Designing a nanobody against a Pseudomonas fimbrial assembly protein

The target was a fimbrial assembly protein from Pseudomonas: MIKHCAAVALTVMTVLTGSLTWAAREEHTFEVSVAIPTLAFYVIPAESDWIHRPQRLNWNLSNSTLSSVRKNFDVRHDTSAIEARLEAAPFLSNGTPGDDIALRVSFNGVELSPDIAPRQVLSAQDAAVGKRVMLQIEPVKPDGGYRPGDYSGNVLLLFSARAPGE

The starting nanobody, numbered sequentially along its chain, was: QVQLQESGGGLVQPGGSLRLSCAASGSVSDIDGMGWYRQVPGKERELVATILSDIMMVFADSARGRFTISRGNAKNTVYLQMNNLKPEDTAVYYCWSLDLSPGFRQTWGQGTQVTVSS

The predicted pose of the binder on its target:
Amino acid sequence: MIKHCAAVALTVMTVLTGSLTWAAREEHTFEVSVAIPTLAFYVIPAESDWIHRPQRLNWNLSNSTLSSVRKNFDVRHDTSAIEARLEAAPFLSNGTPGDDIALRVSFNGVELSPDIAPRQVLSAQDAAVGKRVMLQIEPVKPDGGYRPGDYSGNVLLLFSARAPGE
Amino acid sequence: QVQLQESGGGLVQPGGSLRLSCAASGSVSDIDGMGWYRQVPGKERELVATILSDIMMVFADSARGRFTISRGNAKNTVYLQMNNLKPEDTAVYYCWSLDLSPGFRQTWGQGTQVTVSS
Repeated sequence: MIKHCAAVALTVMTVLTGSLTWAAREEHTFEVSVAIPTLAFYVIPAESDWIHRPQRLNWNLSNSTLSSVRKNFDVRHDTSAIEARLEAAPFLSNGTPGDDIALRVSFNGVELSPDIAPRQVLSAQDAAVGKRVMLQIEPVKPDGGYRPGDYSGNVLLLFSARAPGE
Repeated sequence: QVQLQESGGGLVQPGGSLRLSCAASGSVSDIDGMGWYRQVPGKERELVATILSDIMMVFADSARGRFTISRGNAKNTVYLQMNNLKPEDTAVYYCWSLDLSPGFRQTWGQGTQVTVSS
């Protein structure tokens, strides 16, 4: 659920033209705000409207494929590289053994795994400046193709900082 | 507005364990993430562990493998299980909450002292 969306107040600069739009006759005010994080280390979504909702992958009827999820994150650490791993191997299940759809998860172009040794996803140099990077969750087509059903699953990411000089 | 109340700090010997708890009250539906920071006197407050919704956890290198973070059933409580504690873990531990909408807003607890000494 999106909390405290920018309040939509109907105020706009009145624009009047001889042929014009409804916007010229209404005042629209959109509250616009941004908070720049002041924390030494953060990994936060660039847009927060999706984080509390199940993410849907779309079935493409024309080529029998399943879409991916792409979400941007703002990432920063004052002094350290940032590493990531998965808590567990992610998949979608329809409840039928053997129908599972494995998921490939990449962060900043780095494919993540549940291995205890995390992978570096952002260098210390880039992390110190801060960077907007992409989380991508892609289905892996099962042998024999996708089977019908209602699928769901969870992805849990674990981030950590790498100690300086490592 | 959110208020945070910590509990569970104290004195423990090296190698011991503590479990910190933090309960949020007030505008708790606005909370997107919760977690823990710590501060040693003379140093800046540093991240220990945070959890954002059900999809993401962030850990400091020093906490990795020894600390776990979890949320309570109502999602307005966060726990930090600290195992194999070391003297360098001695600090004031602050509960932290994050509200991403609209924009970025954070709230801090008053802190709870954790002291690890023999």

All structures and binding effects here are model predictions, and experiments might show otherwise.

The first step made three substitutions in the starting design, our initial template: M to W at position 57, W to G at position 96 and S to Y at position 101. In CDR2, M57 had packed on target L156 and L158 and formed backbone hydrogen bonds with L157 and F159. In CDR3, W96 had rested on target L39 and S101 had grazed S48. Per the model, the trio probably lowered affinity greatly, so it was discarded. The variant could not be placed reliably. Added bulk or the lost tryptophan may have been responsible, but the effects could not be separated.

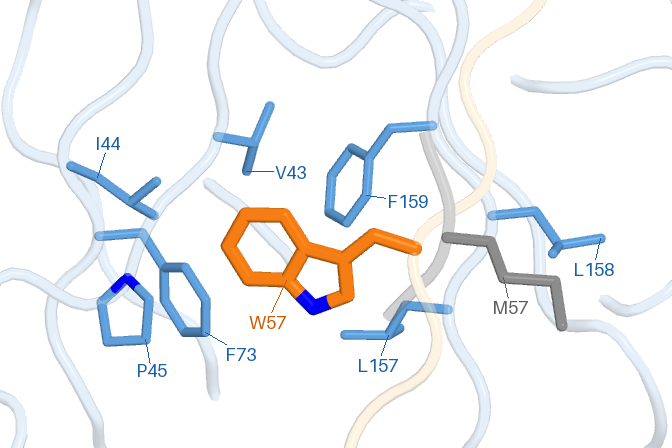
M to W at position 57 near target L157, L158 and F159, with the old side chain gray, the new one orange and target residues blue. These views use one predicted model apiece and draw its polar contacts as dashes; only those that persist from model to model count as bonds in the text.

Next came D to T at position 30 and I to L at position 31 in CDR1, with Q to S at position 106 in CDR3. D30 had no lasting contact, I31 had brushed target H52, and Q106 had brushed target T38 and L39. Judged against the template, the set conferred diminished predicted binding and was dropped. No dependable pose emerged, which such faint contacts did little to explain.

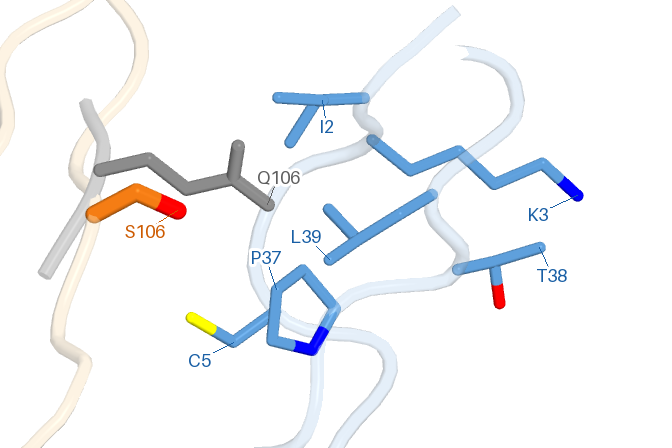
Q to S at position 106, with target P37, T38 and L39.

Step three changed P to D at position 102, a CDR3 site without steady target contact. The prediction: essentially no change in binding, so the template stayed. The aspartate also found no partner, suggesting that this position mattered little to the interface.

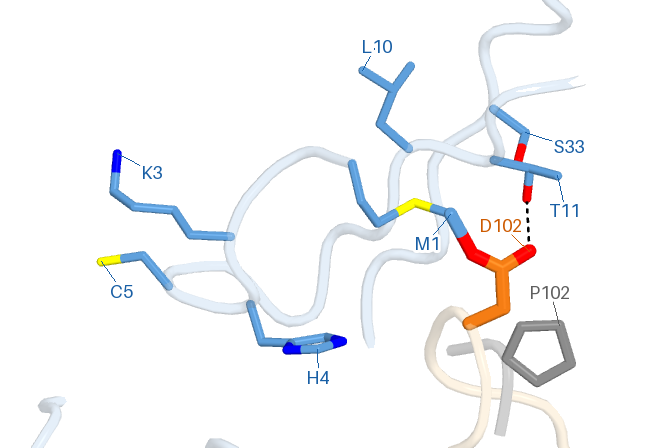
P to D at position 102, with target K3, H4 and C5.

Step four changed M to I at position 56 in CDR2, where methionine had packed against target V43, F73 and F159. Per the model, this probably boosted affinity, and the variant became the template. I56 lay against target F73, L157 and F159, while binder F59 gained contact with target L158. Isoleucine is hydrophobic but less flexible than methionine, and its branched shape favors extended backbone, which plausibly suited a segment paired with a target strand.

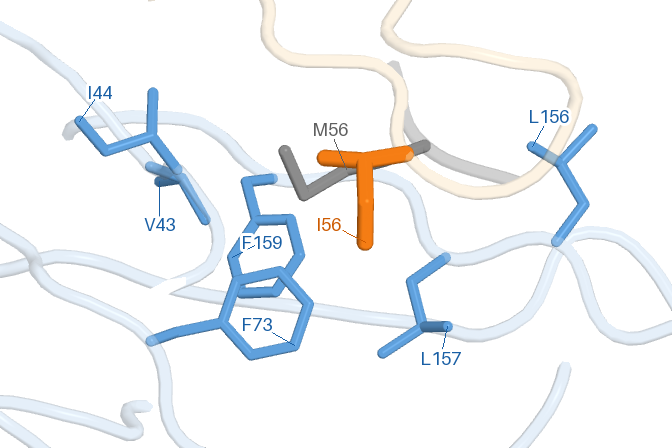
M to I at position 56, among target V43, F73, L157 and F159.

The following substitution was V to L at position 58, whose valine had touched target F41, V43 and F159. Relative to the template, it conferred improved predicted binding and was kept. Leucine retained all three partners and reached target Y42, and binder I56 picked up target V43. The extra carbon probably filled this largely aromatic patch more completely.

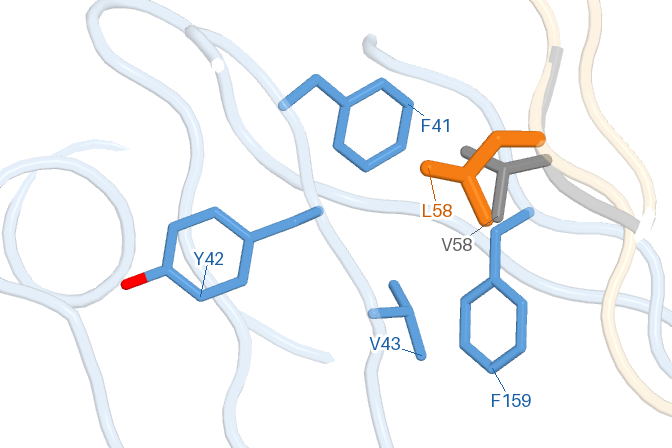
V to L at position 58, with target F41, Y42, V43 and F159.

Step six paired I to D at position 31 with L to M at position 58. I31 had only skimmed target H52, whereas L58 had packed on target F41, Y42, V43 and F159. The predicted result: a far worse binder, which was set aside. D31 packed on H52, but M58 missed F159. Binder F104 also lost target L39, and binder D61 sat near the like-charged target E166. Poorer packing and repulsion may both have contributed, though neither substitution was tested alone.

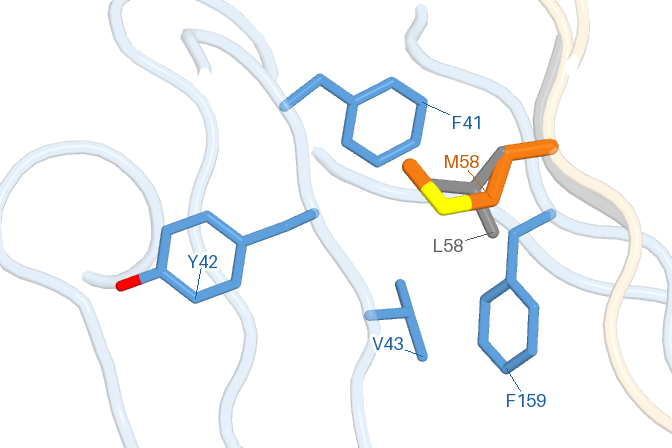
L to M at position 58, with target F41, Y42, V43 and F159.

Step seven changed L to P at position 100 in CDR3, where leucine had covered target I44, P45 and S48. Per the model, affinity probably fell sharply, and leucine was retained. The nanobody adopted a different pose, with P100 just grazing target W50 and H52. Proline has a short reach and constrains the backbone, so it may have both removed a hydrophobic anchor and reshaped the loop.

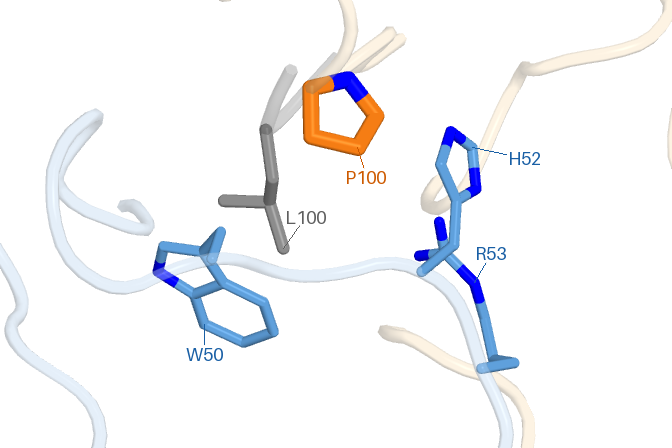
L to P at position 100 near target W50, H52 and R53, with the old binder laid onto the new pose.

Step eight combined G to E at position 33 in CDR1 with M to I at position 57. G33 had no steady partner, while M57 had packed on target L156 and L158 and paired its backbone with L157 and F159. Judged against the template, the pair conferred improved predicted binding, and both were carried forward. E33 lightly touched target I44, and I57 preserved the methionine's contacts. Binder D32 stopped packing on target H52, as did binder Y37 and F104 on target L39, so the contacts did not explain the gain. Isoleucine may have steadied the paired strand, but its share of the credit was unknown.

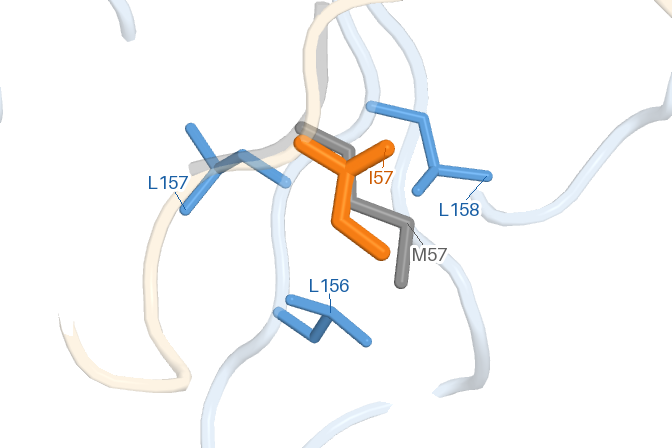
M to I at position 57, beside target L156, L157 and L158.

Then came D to S at position 99, a CDR3 residue that had not engaged the target consistently. The computed outcome: about the same binding, leaving the template unchanged. Serine made no stable contact either, so the charge here seemed unimportant.

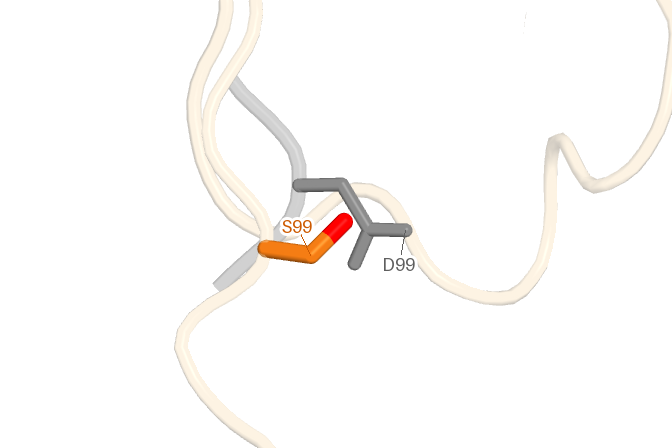
D to S at position 99, with no target residue close enough to draw.

Step ten changed I to T at position 56, where isoleucine had nestled among target V43, F73, L157 and F159. Per the model, this probably reduced affinity severely, and it was rejected. No trustworthy pose was found. Threonine keeps the branching but is smaller and carries a hydroxyl, so it likely underfilled the site and put a polar group in nonpolar surroundings.

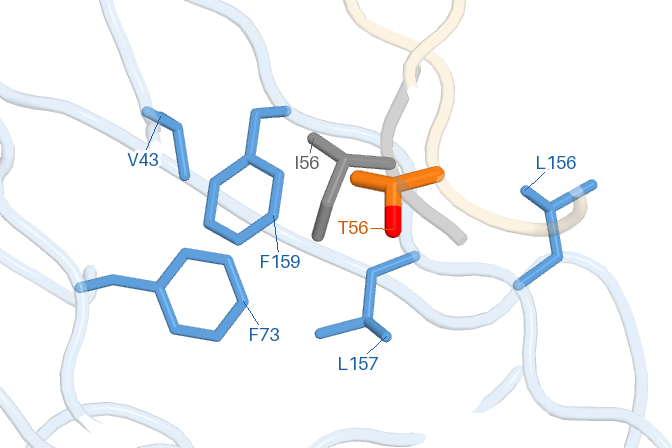
I to T at position 56 among target V43, F73, L157 and F159, with the variant laid onto the earlier pose.

Step eleven tried I to Y at position 56, replacing the same isoleucine between target V43, F73, L157 and F159. Against the template, it conferred greatly diminished predicted binding, so I56 stayed. The placement was again uncertain. The rigid, hydroxyl-tipped ring was probably too large. Taken together, methionine, isoleucine, threonine and tyrosine suggested a pocket for a medium-sized nonpolar side chain.

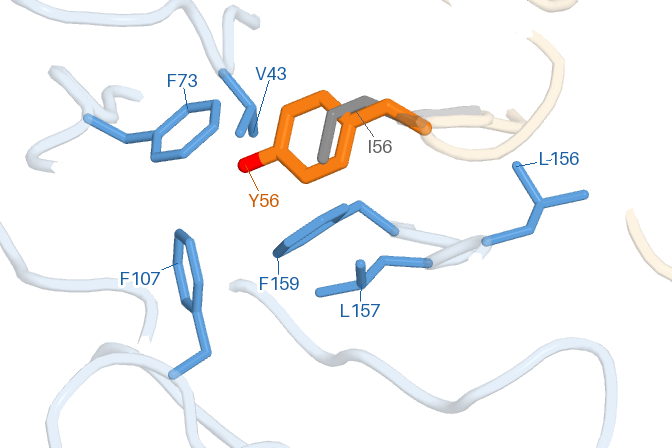
I to Y at position 56 among target V43, F73, L157 and F159, with the variant laid onto the earlier pose.

Step twelve brought together S to G at position 53, I to L at position 55 and D to S at position 99. In CDR2, S53 had packed on target I51 and hydrogen bonded to its backbone, and I55 had touched target W50 and paired with the L157 backbone. D99 had no regular partner. The prediction: a better binder, and all three entered the template.

L55 kept the backbone bond and packed on target W50, I51, V155 and L157, whereas G53 only brushed I51 and H52 and S99 remained free. Binder I31 gained a backbone hydrogen bond to target H52, although binder I56 stopped packing on target L157 and framework R64 lost its salt bridge to target E83. Since the change at 99 had been neutral alone, the gain likely came from CDR2, perhaps through leucine's wider packing, but positions 53 and 55 were not separated.

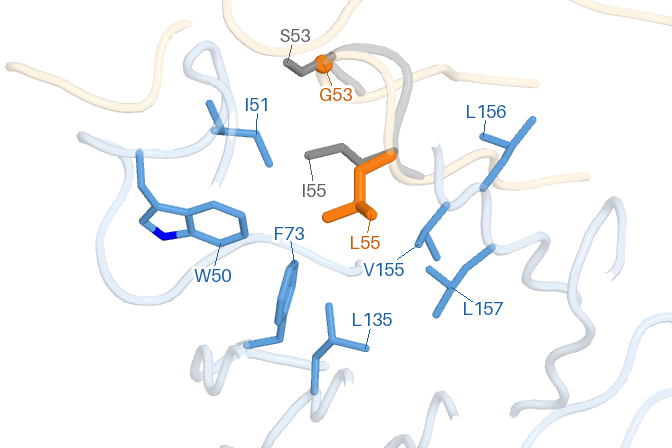
I to L at position 55 and S to G at position 53, with target W50, I51, V155 and L157.

Step thirteen changed D to Y at position 54, I to V at position 57 and L to I at position 100. D54 had skimmed target V155 and L156, I57 had packed on target L156 alongside its backbone bonds, and L100 had covered target I44, P45 and S48. Per the model, these probably left affinity much as it was, and they were not adopted. Y54 stayed peripheral, V57 kept the backbone bonds and packed on L158 instead, and I100 lost I44. Binder R64 and F104 regained target E83 and L39, respectively, so small gains and losses may have cancelled.

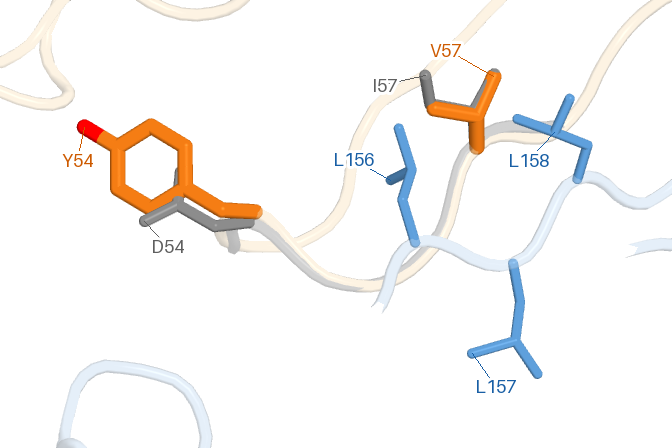
I to V at position 57 and D to Y at position 54, with target L156, L157 and L158.

Step fourteen made two CDR3 substitutions, L to P at position 98 and F to E at position 104. L98 had grazed target I44, and F104 had packed on target P37 and I44. Compared with the template, the pair conferred much weaker predicted binding and was discarded. Neither new residue held a contact, binder L100 left target I44 and P45, and binder I31 lost its bond to target H52. Glutamate probably suited the nonpolar surface poorly, and proline may have distorted the loop.

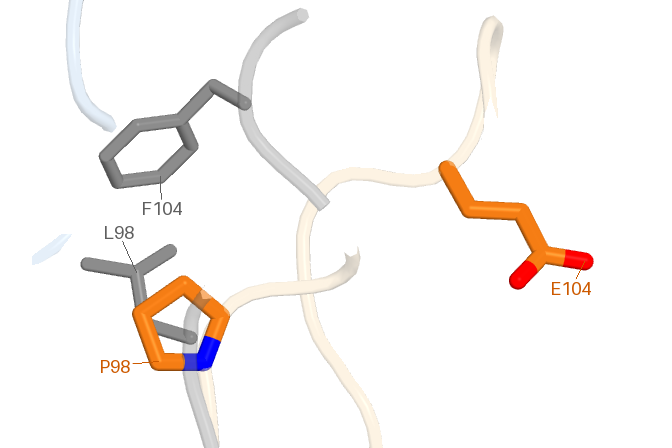
F to E at position 104 and L to P at position 98, with the old binder laid onto the new pose and no target residue close enough to draw.

Step fifteen changed L to I at position 55, I to T at position 57 and F to D at position 104. L55 had packed on target W50, I51, V155 and L157, I57 on L156, and F104 on P37 and I44. The modelled result: a far worse binder, so the template stood. The backbone pairing survived, but I55 packed only on W50, T57 traded packing for another hydrogen bond to the L157 backbone, and D104 made no steady contact. Binder R64 also lost its bond to target S160. The combined loss of hydrophobic packing was the likely cause.

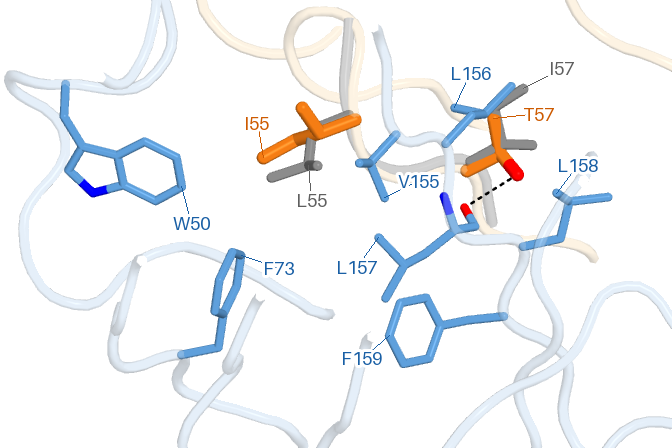
L to I at position 55 and I to T at position 57, with target W50, V155, L156 and L157.

The best design overall came from step twelve and carried E33, G53, L55, I56, I57, L58 and S99. It was predicted to bind far better than the start, with a confidently modelled interface. Its sequence was: QVQLQESGGGLVQPGGSLRLSCAASGSVSDIDEMGWYRQVPGKERELVATILGDLIILFADSARGRFTISRGNAKNTVYLQMNNLKPEDTAVYYCWSLSLSPGFRQTWGQGTQVTVSS

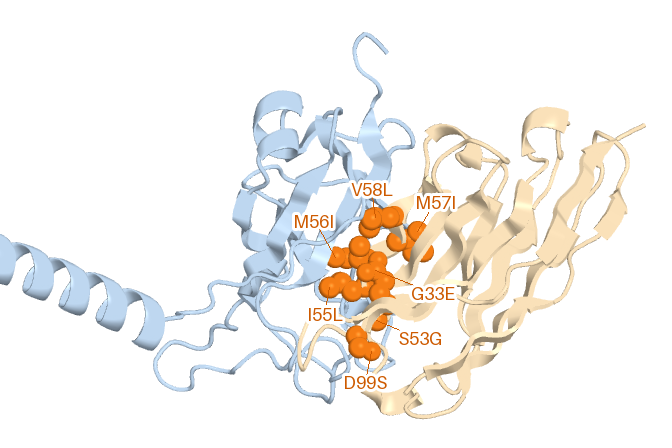
The final complex, with the target pale blue, the binder pale orange and side chains that differ from the start as orange spheres.

For this target, the predictions favored a CDR2 that paired its backbone with target L157 and F159, through binder positions 55, 57 and 59, and presented nonpolar side chains. Position 56 wanted a medium-sized residue, best isoleucine, against target V43, F73 and F159, and position 58 preferred leucine against target F41, Y42, V43 and F159. Leucine at 55 and isoleucine at 57 were supported only in combinations. CDR3 added hydrophobic cover, with L100 on target I44 and P45 and F104 on target P37 and I44, while positions 99 and 102 tolerated the changes tried. The predictions argued against threonine or tyrosine at 56 and proline at 100, and, less directly, against acidic residues at 104 or giving up hydrophobic packing for a hydrogen bond.